Minibinder mutations against an Actinomyces Imm5 family immunity protein

The target is an Imm5 family immunity protein from Actinomyces, possibly a single domain of it.

Target sequence: LDPDDDEVSYQHRIRLKIACVRHVLPVWYRGFPGDQRVEEMIALTQDLMDRRITDIDQAQEYAESLLVDVIDNVNASATEVEPGVLKTDATKEASSFVADAASMMTISACYRDPDYDTAEESDDITDDDELLPDSLDESYSCASAAAGALNWMPVEQTDVPARRAFWTWYLDEAIPTTLTT

Starting binder: YRERFEREFERRKRFGERSGVDPDALIDFLIQFATEYIFSASSPEEQLAILEFTRREVAEMMEASQ

Structure prediction before any mutation:
């Protein structure tokens, strides 16, 4: 394999993830106003890309710590809306999808294998038509942030136009921009 | 390469439709599938062709599910 092609593939993979997280930053700031931690993770990801940081254990610990803290904050927002029924702050929930995407982005940047996050293909099996959700990446979390919900939630709980607007931007702008840089 | 992508894309789309998968979940899945092919393609011409195919298919799926 040509090492320069591997580096280009890595750079494209991470640049696309950064573009997605940046696109949904407003969703993050709605739940966590003034909180710079997602932008700090973008900066850390750039440092990893540029090989200014090579200690991936510390980077992964930071990414995991952010996500844990955000989830704890969302859980702390729960109120009892009916006896035995808890509901968390929907704005903070949507922000947590951004934090999840940012965490995955930083962890992905730690591994320069160009096939990191790539689903395996099988040449032999037609029953492998289904791709399992466990291959979902940062773009899925960003789309869910835009929609306010994961894609298997009832339609009533999902901002479908916002999800579709995210994917339209993704195909019209994010991918073409990444390919040219 | 492009012909393989288009065949595999349509196969996954048809499977999801027959199985009753929610249209927006299927759109998410197909876009992620297409992204892998786009960034693995060896030429800009192939990348653009795959992207345009995907944009067209996704737009049609969005219209069909309104």
């Amino acid at each position: 394999l040509d090492p320069d092609d591997d580096e280009v593939s890595y750079q494209h993979r991470i640049r696309l993830k950064i573009a997605c997280v940046r696109h949904v930053l407003p969703v993050w700031y709605r739940g966590f106003p003034g909180d710079q931690r997602v932008e700090e993770m973008i900066a850390l990801t750039q440092d990893l890309m540029d090989r200014r940081i090579t200690d991936i254990d510390q980077a992964q610990e930071y990414a995991e710590s952010l996500l844990v803290d955000v989830i704890d904050n969302v859980n702390a927002s729960a109120t009892e809306v009916e006896p035995g029924v808890l509901k968390t702050d929907a704005t903070k929930e949507a922000s947590s999808f951004v934090a999840d995407a940012a965490s995955m982005m930083t962890i992905s940047a730690c591994y320069r294998d160009p096939d990191y996050d790539t689903a395996e293909e099988s040449d032999d099996i037609t029953d492998d038509d289904e791709l399992l959700p466990d291959s979902l990446d940062e773009s899925y979390s960003c789309a869910s942030a835009a929609a306010g919900a994961l894609n298997w939630m009832p339609v009533e709980q999902t901002d479908v136009p916002a999800r579709r607007a995210f994917w339209t931007w993704y195909l019209d702008e994010a991918i073409p921009t990444t390919l040219t840089t | 390469y492009r012909e393989r992508f288009e065949r595999e894309f349509e196969r996954r789309k048809r499977f999801g439709e027959r199985s009753g998968v929610d249209p927006d979940a299927l759109i998410d899945f197909l876009i992620q599938f297409a992204t892998e092919y786009i960034f693995s393609a060896s030429s800009p011409e192939e990348q653009l062709a795959i992207l345009e195919f995907t944009r067209r298919e996704v737009a049609e799926m969005m219209e069909a599910s309104q």

Every structure and binding outcome here comes from computation rather than experiment.

The first candidate is E36Q+V58F. E36, in the binder's second helix, touches target T118 and hydrogen bonds to the A119 backbone, while V58, in the third, rests against target L171. It ranks about level with the starting binder, which remains the parent sequence. Q36 only grazes its loop, and F58 spreads across target R164, W167, T168 and L171. Either both mutations matter little or their effects cancel.

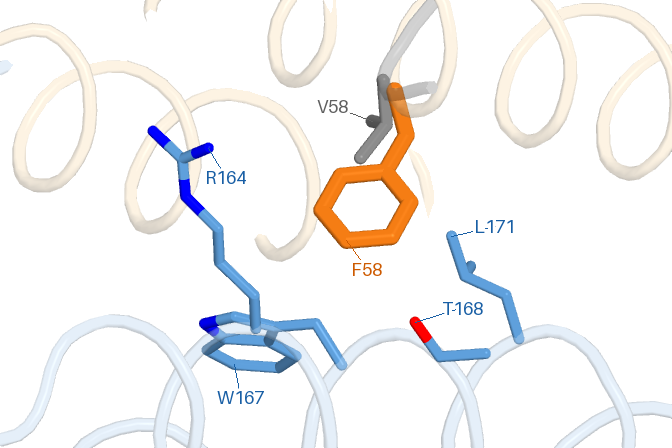
V58F beside target R164, W167, T168 and L171, with the old side chain gray, the new one orange and target residues blue. The close-ups each come from a single predicted structure, whose polar contacts are dashed; only those that persist from model to model count as bonds in the text.

F15L+F33A replaces phenylalanines in the first and second helices, neither in steady contact with the target. The prediction is essentially unchanged. L15 reaches target I125, A33 touches nothing consistently, and a salt bridge to target D124 replaces one to D123. Neither ring seems essential.

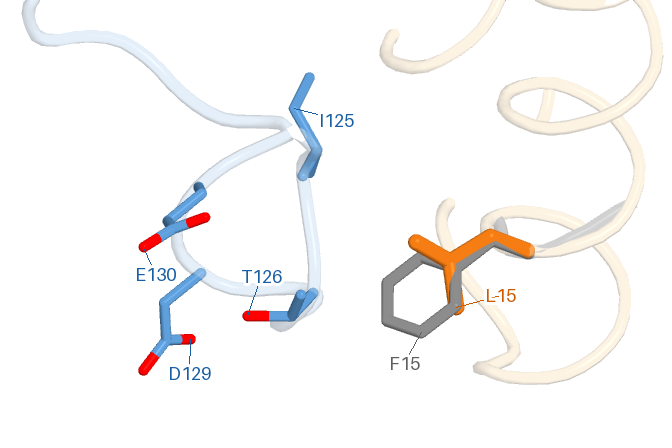
F15L near target I125, T126, D129 and E130.

Q32M changes a second-helix glutamine that lies against target L136 and hydrogen bonds to the D137 backbone. The result is a predicted gain, and this becomes the parent sequence. M32 contacts target P133, L136, D137 and Y140, while binder A25 and D28 settle against target N151 and Y140, respectively. A flexible, nonpolar side chain probably suits this partly hydrophobic patch well enough to outweigh the lost hydrogen bond.

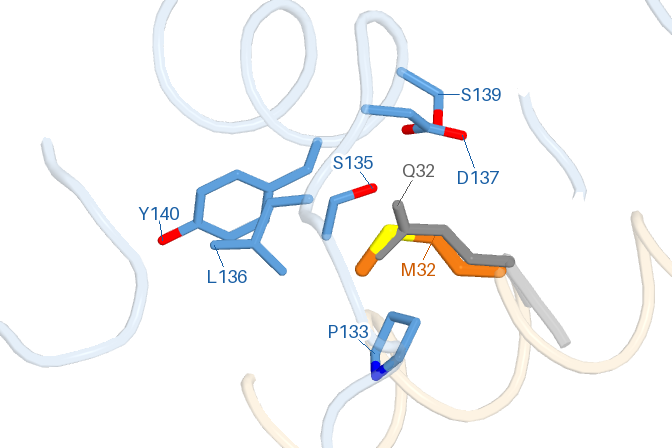
Q32M among target P133, L136, D137 and Y140.

Next is D28E+M62W. In the second helix, D28 forms a salt bridge with target R163, hydrogen bonds to N151 and W167, and touches Y140. In the third, M62 meets target R164 through packing and a backbone hydrogen bond. The modelled interface deteriorates, so the pair is dropped. E28 retains the polar contacts, while W62 touches target R164 and W167 without that hydrogen bond, and binder V58 loses target L171. Tryptophan's bulk may displace the helix, but the longer glutamate could also be responsible.

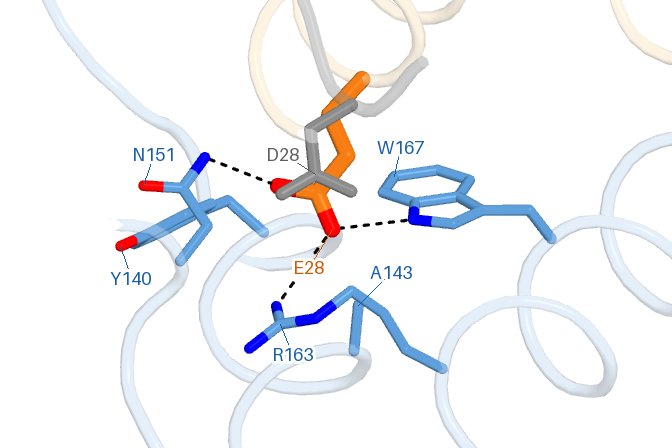
D28E beside target Y140, N151, R163 and W167.

F29Y adds a hydroxyl to a second-helix ring that contacts target L131, L132, L136 and N151. The ranking hardly moves, and the parent sequence stays. Y29 keeps only target L131, and binder M32 loses target L136, suggesting that the wider packing here contributes little.

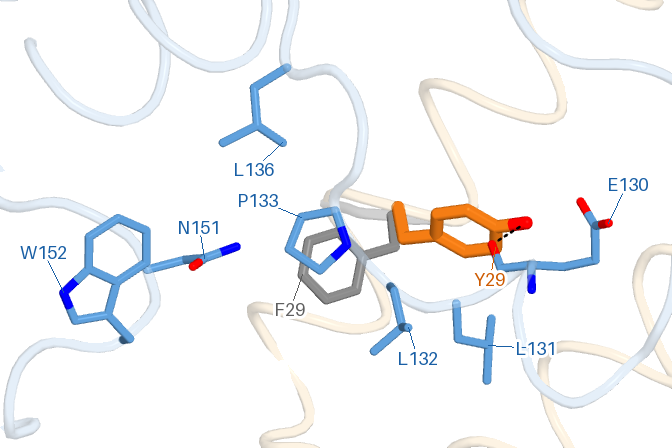
F29Y near target L131, L132, L136 and N151.

L51A trims a third-helix leucine nestled against target L171, I175 and P176. There is no clear predicted change. A51 merely brushes target I175, and binder F39 loses target I175 and L179. Binder L48 picks up target L179, which may compensate in part.

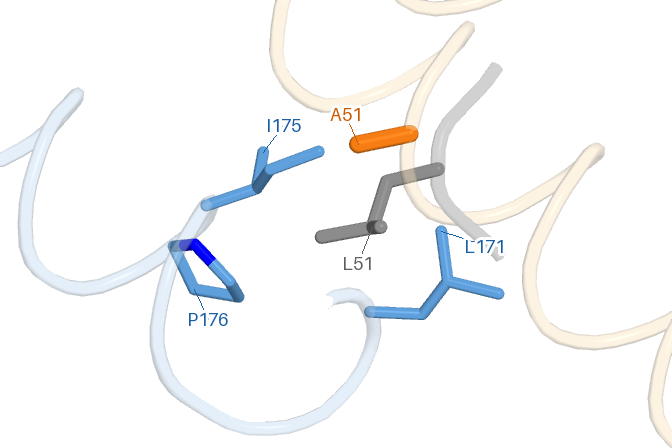
L51A facing target L171, I175 and P176.

R12E reverses a charge in the first helix, where the arginine only skims target L131. This candidate ranks alongside the parent sequence and is not kept. E12 touches target T126, and binder F15 leaves target L131. Despite the acidic target loop nearby, charge at this position appears unimportant.

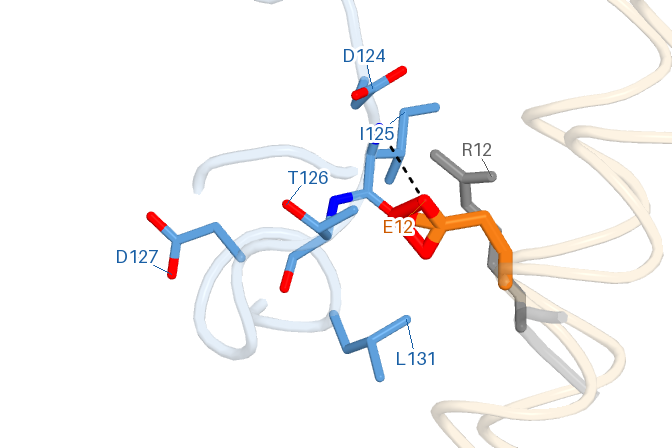
R12E near target D124, I125, T126, D127 and L131.

F29Y+F39L combines two second-helix mutations. F29 sits against target L131, L132, L136 and N151, and F39 against target H12, L16, I175, T178 and L179. The modelled interface improves, and both mutations enter the parent sequence. Y29 touches target L131 and L132, L39 shifts to target H12 and R13, and binder E36 regains the bond to the target A119 backbone that disappeared with Q32M. Since F29Y alone was neutral, F39L is the likelier contributor, though it may need its partner. Perhaps the smaller side chain lets the helix seat more comfortably.

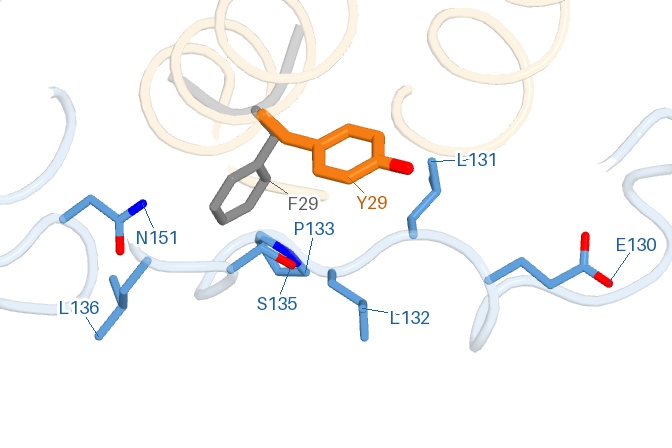
F29Y beside target L131, L132, P133 and L136.

M62W+S65T alters the end of the third helix, where both original residues hydrogen bond to target R164, M62 through a backbone interaction. The candidate ranks lower and is discarded. T65 preserves its bond, whereas W62 again touches target R164 and W167 without one. Tryptophan is shared by both losing pairs, which makes it suspect, although it is never tested alone.

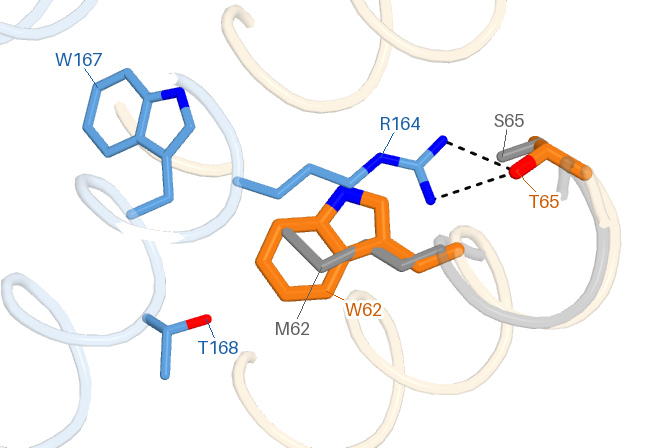
M62W+S65T beside target R164, W167 and T168.

In S19A+E36P, the first-helix serine being replaced hydrogen bonds to target D128, and E36 contacts target T118 and the A119 backbone. Neither a gain nor a loss is predicted. A19 has no steady partner, and P36 lies against target T118 and A119. Both hydrogen bonds look dispensable, and even proline, usually disruptive in a helix, is tolerated in the model.

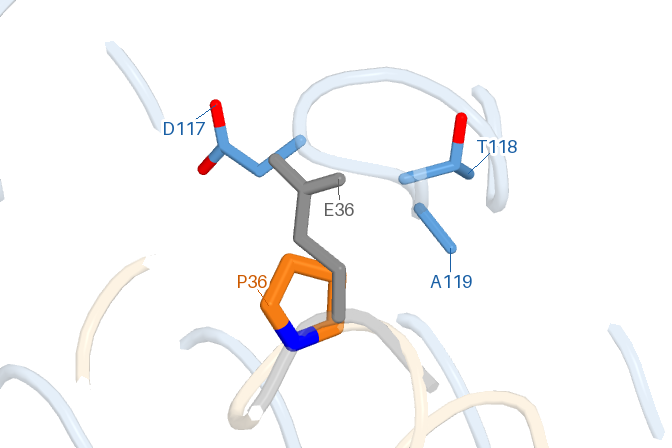
E36P near target D117, T118 and A119.

Q66F changes the binder's last residue, which lies beyond the third helix and has only a glancing contact with target R164. A predicted loss follows, and glutamine stays. F66 finds no stable partner, and distant binder R12 loses target L131. Leaving a hydrophobic ring exposed may be unfavorable, but the contacts offer no clear explanation.

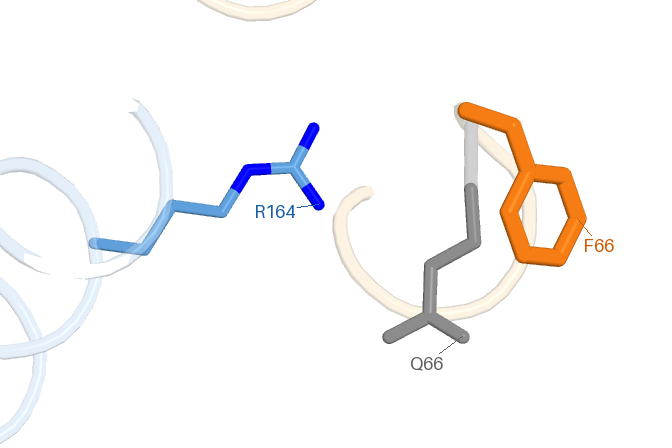
Q66F near target R164.

I31R puts a charge in the second helix, where isoleucine fits against target W167, Y170 and L171. It ranks below the parent sequence. R31 hydrogen bonds to target S139 and still touches W167 and Y170, but gives up L171. Binder A25 and D28 also lose their packing with target N151 and Y140. The new polar bond probably cannot repay the cost of placing a long, charged side chain on this hydrophobic surface.

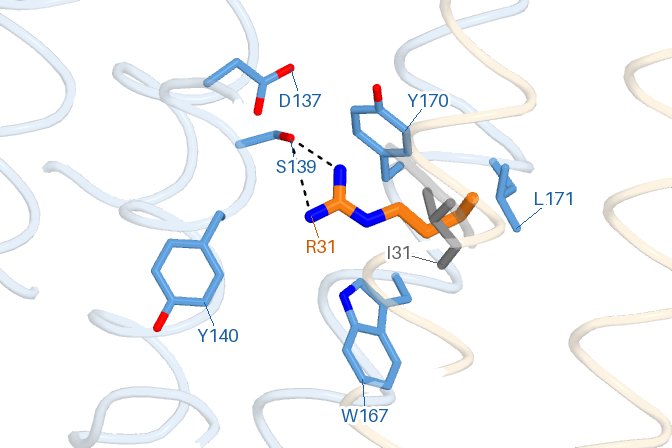
I31R among target S139, W167, Y170 and L171.

Y29E+Y37W changes two second-helix tyrosines: Y29 contacts target L131 and L132, while Y37 has no steady partner in the current parent sequence. The modelled interface holds level, and neither mutation is adopted. E29 just brushes target L132 and P133, and W37 remains unengaged. Position 29 apparently does not require an aromatic ring.

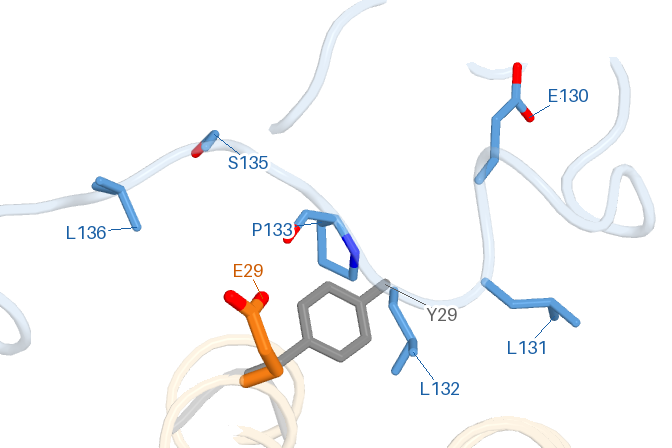
Y29E near target L131, L132 and P133.

A25N+E36K also falls in the second helix, with A25 touching target N151 and E36 meeting target T118 and A119. The ranking is about the same. N25 adds a hydrogen bond to target N151, while K36 only skirts target D117, T118, A119 and S135. The effects could offset each other, but position 36 has now taken glutamine, proline and lysine in neutral pairs, so it seems permissive.

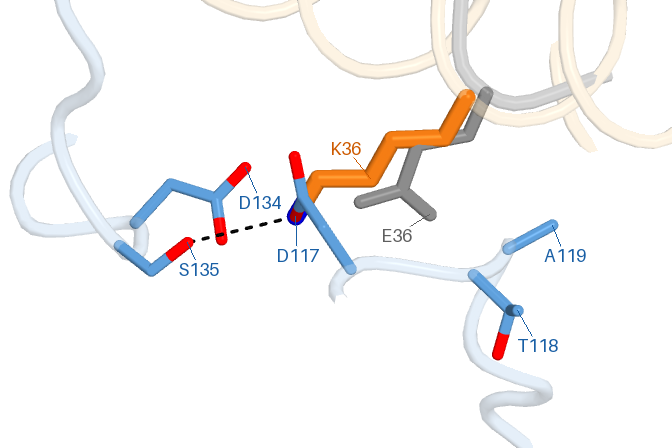
E36K near target D117, T118, A119 and S135.

F15Q+S65E mutates first-helix F15, which rests on target I125, and third-helix S65, which hydrogen bonds to target R164. This pair brings a predicted loss and is set aside. Q15 touches target D124 and I125 and bonds to the I125 backbone. E65 touches target R164 with neither a hydrogen bond nor a salt bridge. Losing either the serine's bond or the hydrophobic side chain at 15, which the tolerated leucine preserved, could account for the result.

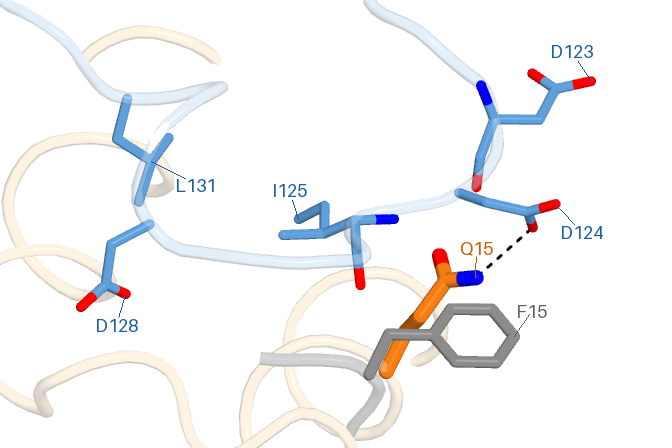
F15Q beside target D124, I125, D128 and L131.

L39W+V58S enlarges the second-helix leucine contacting target H12 and R13, and replaces the third-helix valine on target L171. The candidate ranks far lower. W39 reaches target H12, L16, T178 and L179, much as phenylalanine did, while S58 scarcely reaches target L171 and binder E36 loses target T118. Crowding at 39 would fit the earlier result with leucine. However, serine also removes hydrophobic cover that both valine and phenylalanine supplied at 58, so either mutation or both may be responsible.

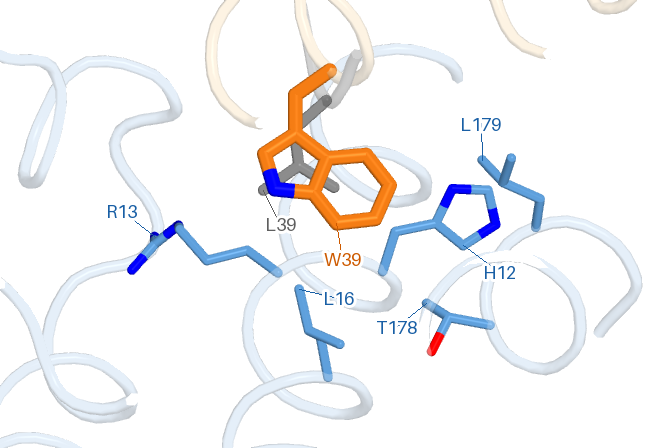
L39W among target H12, R13, L16, T178 and L179.

The best design overall carries F29Y+Q32M+F39L. It ranks far higher than the starting binder, and its interface is predicted with confidence.

Final binder: YRERFEREFERRKRFGERSGVDPDALIDYLIMFATEYILSASSPEEQLAILEFTRREVAEMMEASQ

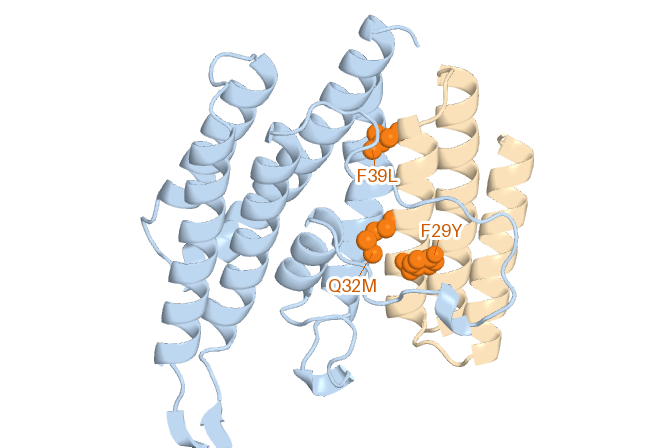
The final complex, with the target pale blue, the binder pale orange and side chains that differ from the start shown as orange spheres.

The predictions favor a binder whose second and third helices cover the hydrophobic target surface of W167, Y170, L171, I175 and L179. The clearest preferences are isoleucine over arginine at binder position 31, and methionine over glutamine at 32, beside target Y140. Evidence from paired mutations also points to leucine rather than a large aromatic at 39, and a hydrophobic residue at 58. Binder I38, L51 and T54 extend the packing, although 51 tolerates alanine.

Around that surface, the favored model keeps binder D28 against target R163, N151 and W167, with D24, M62 and S65 engaging target R164. It also retains T35 bonded to target Y170 and R55 paired with target D172, though D24, T35 and R55 are never varied. Binder positions 12, 19, 29, 33, 36 and 37 appear forgiving. The predictions argue against arginine at 31 and phenylalanine at 66 and, less certainly, against tryptophan at 39 or 62 and serine at 58.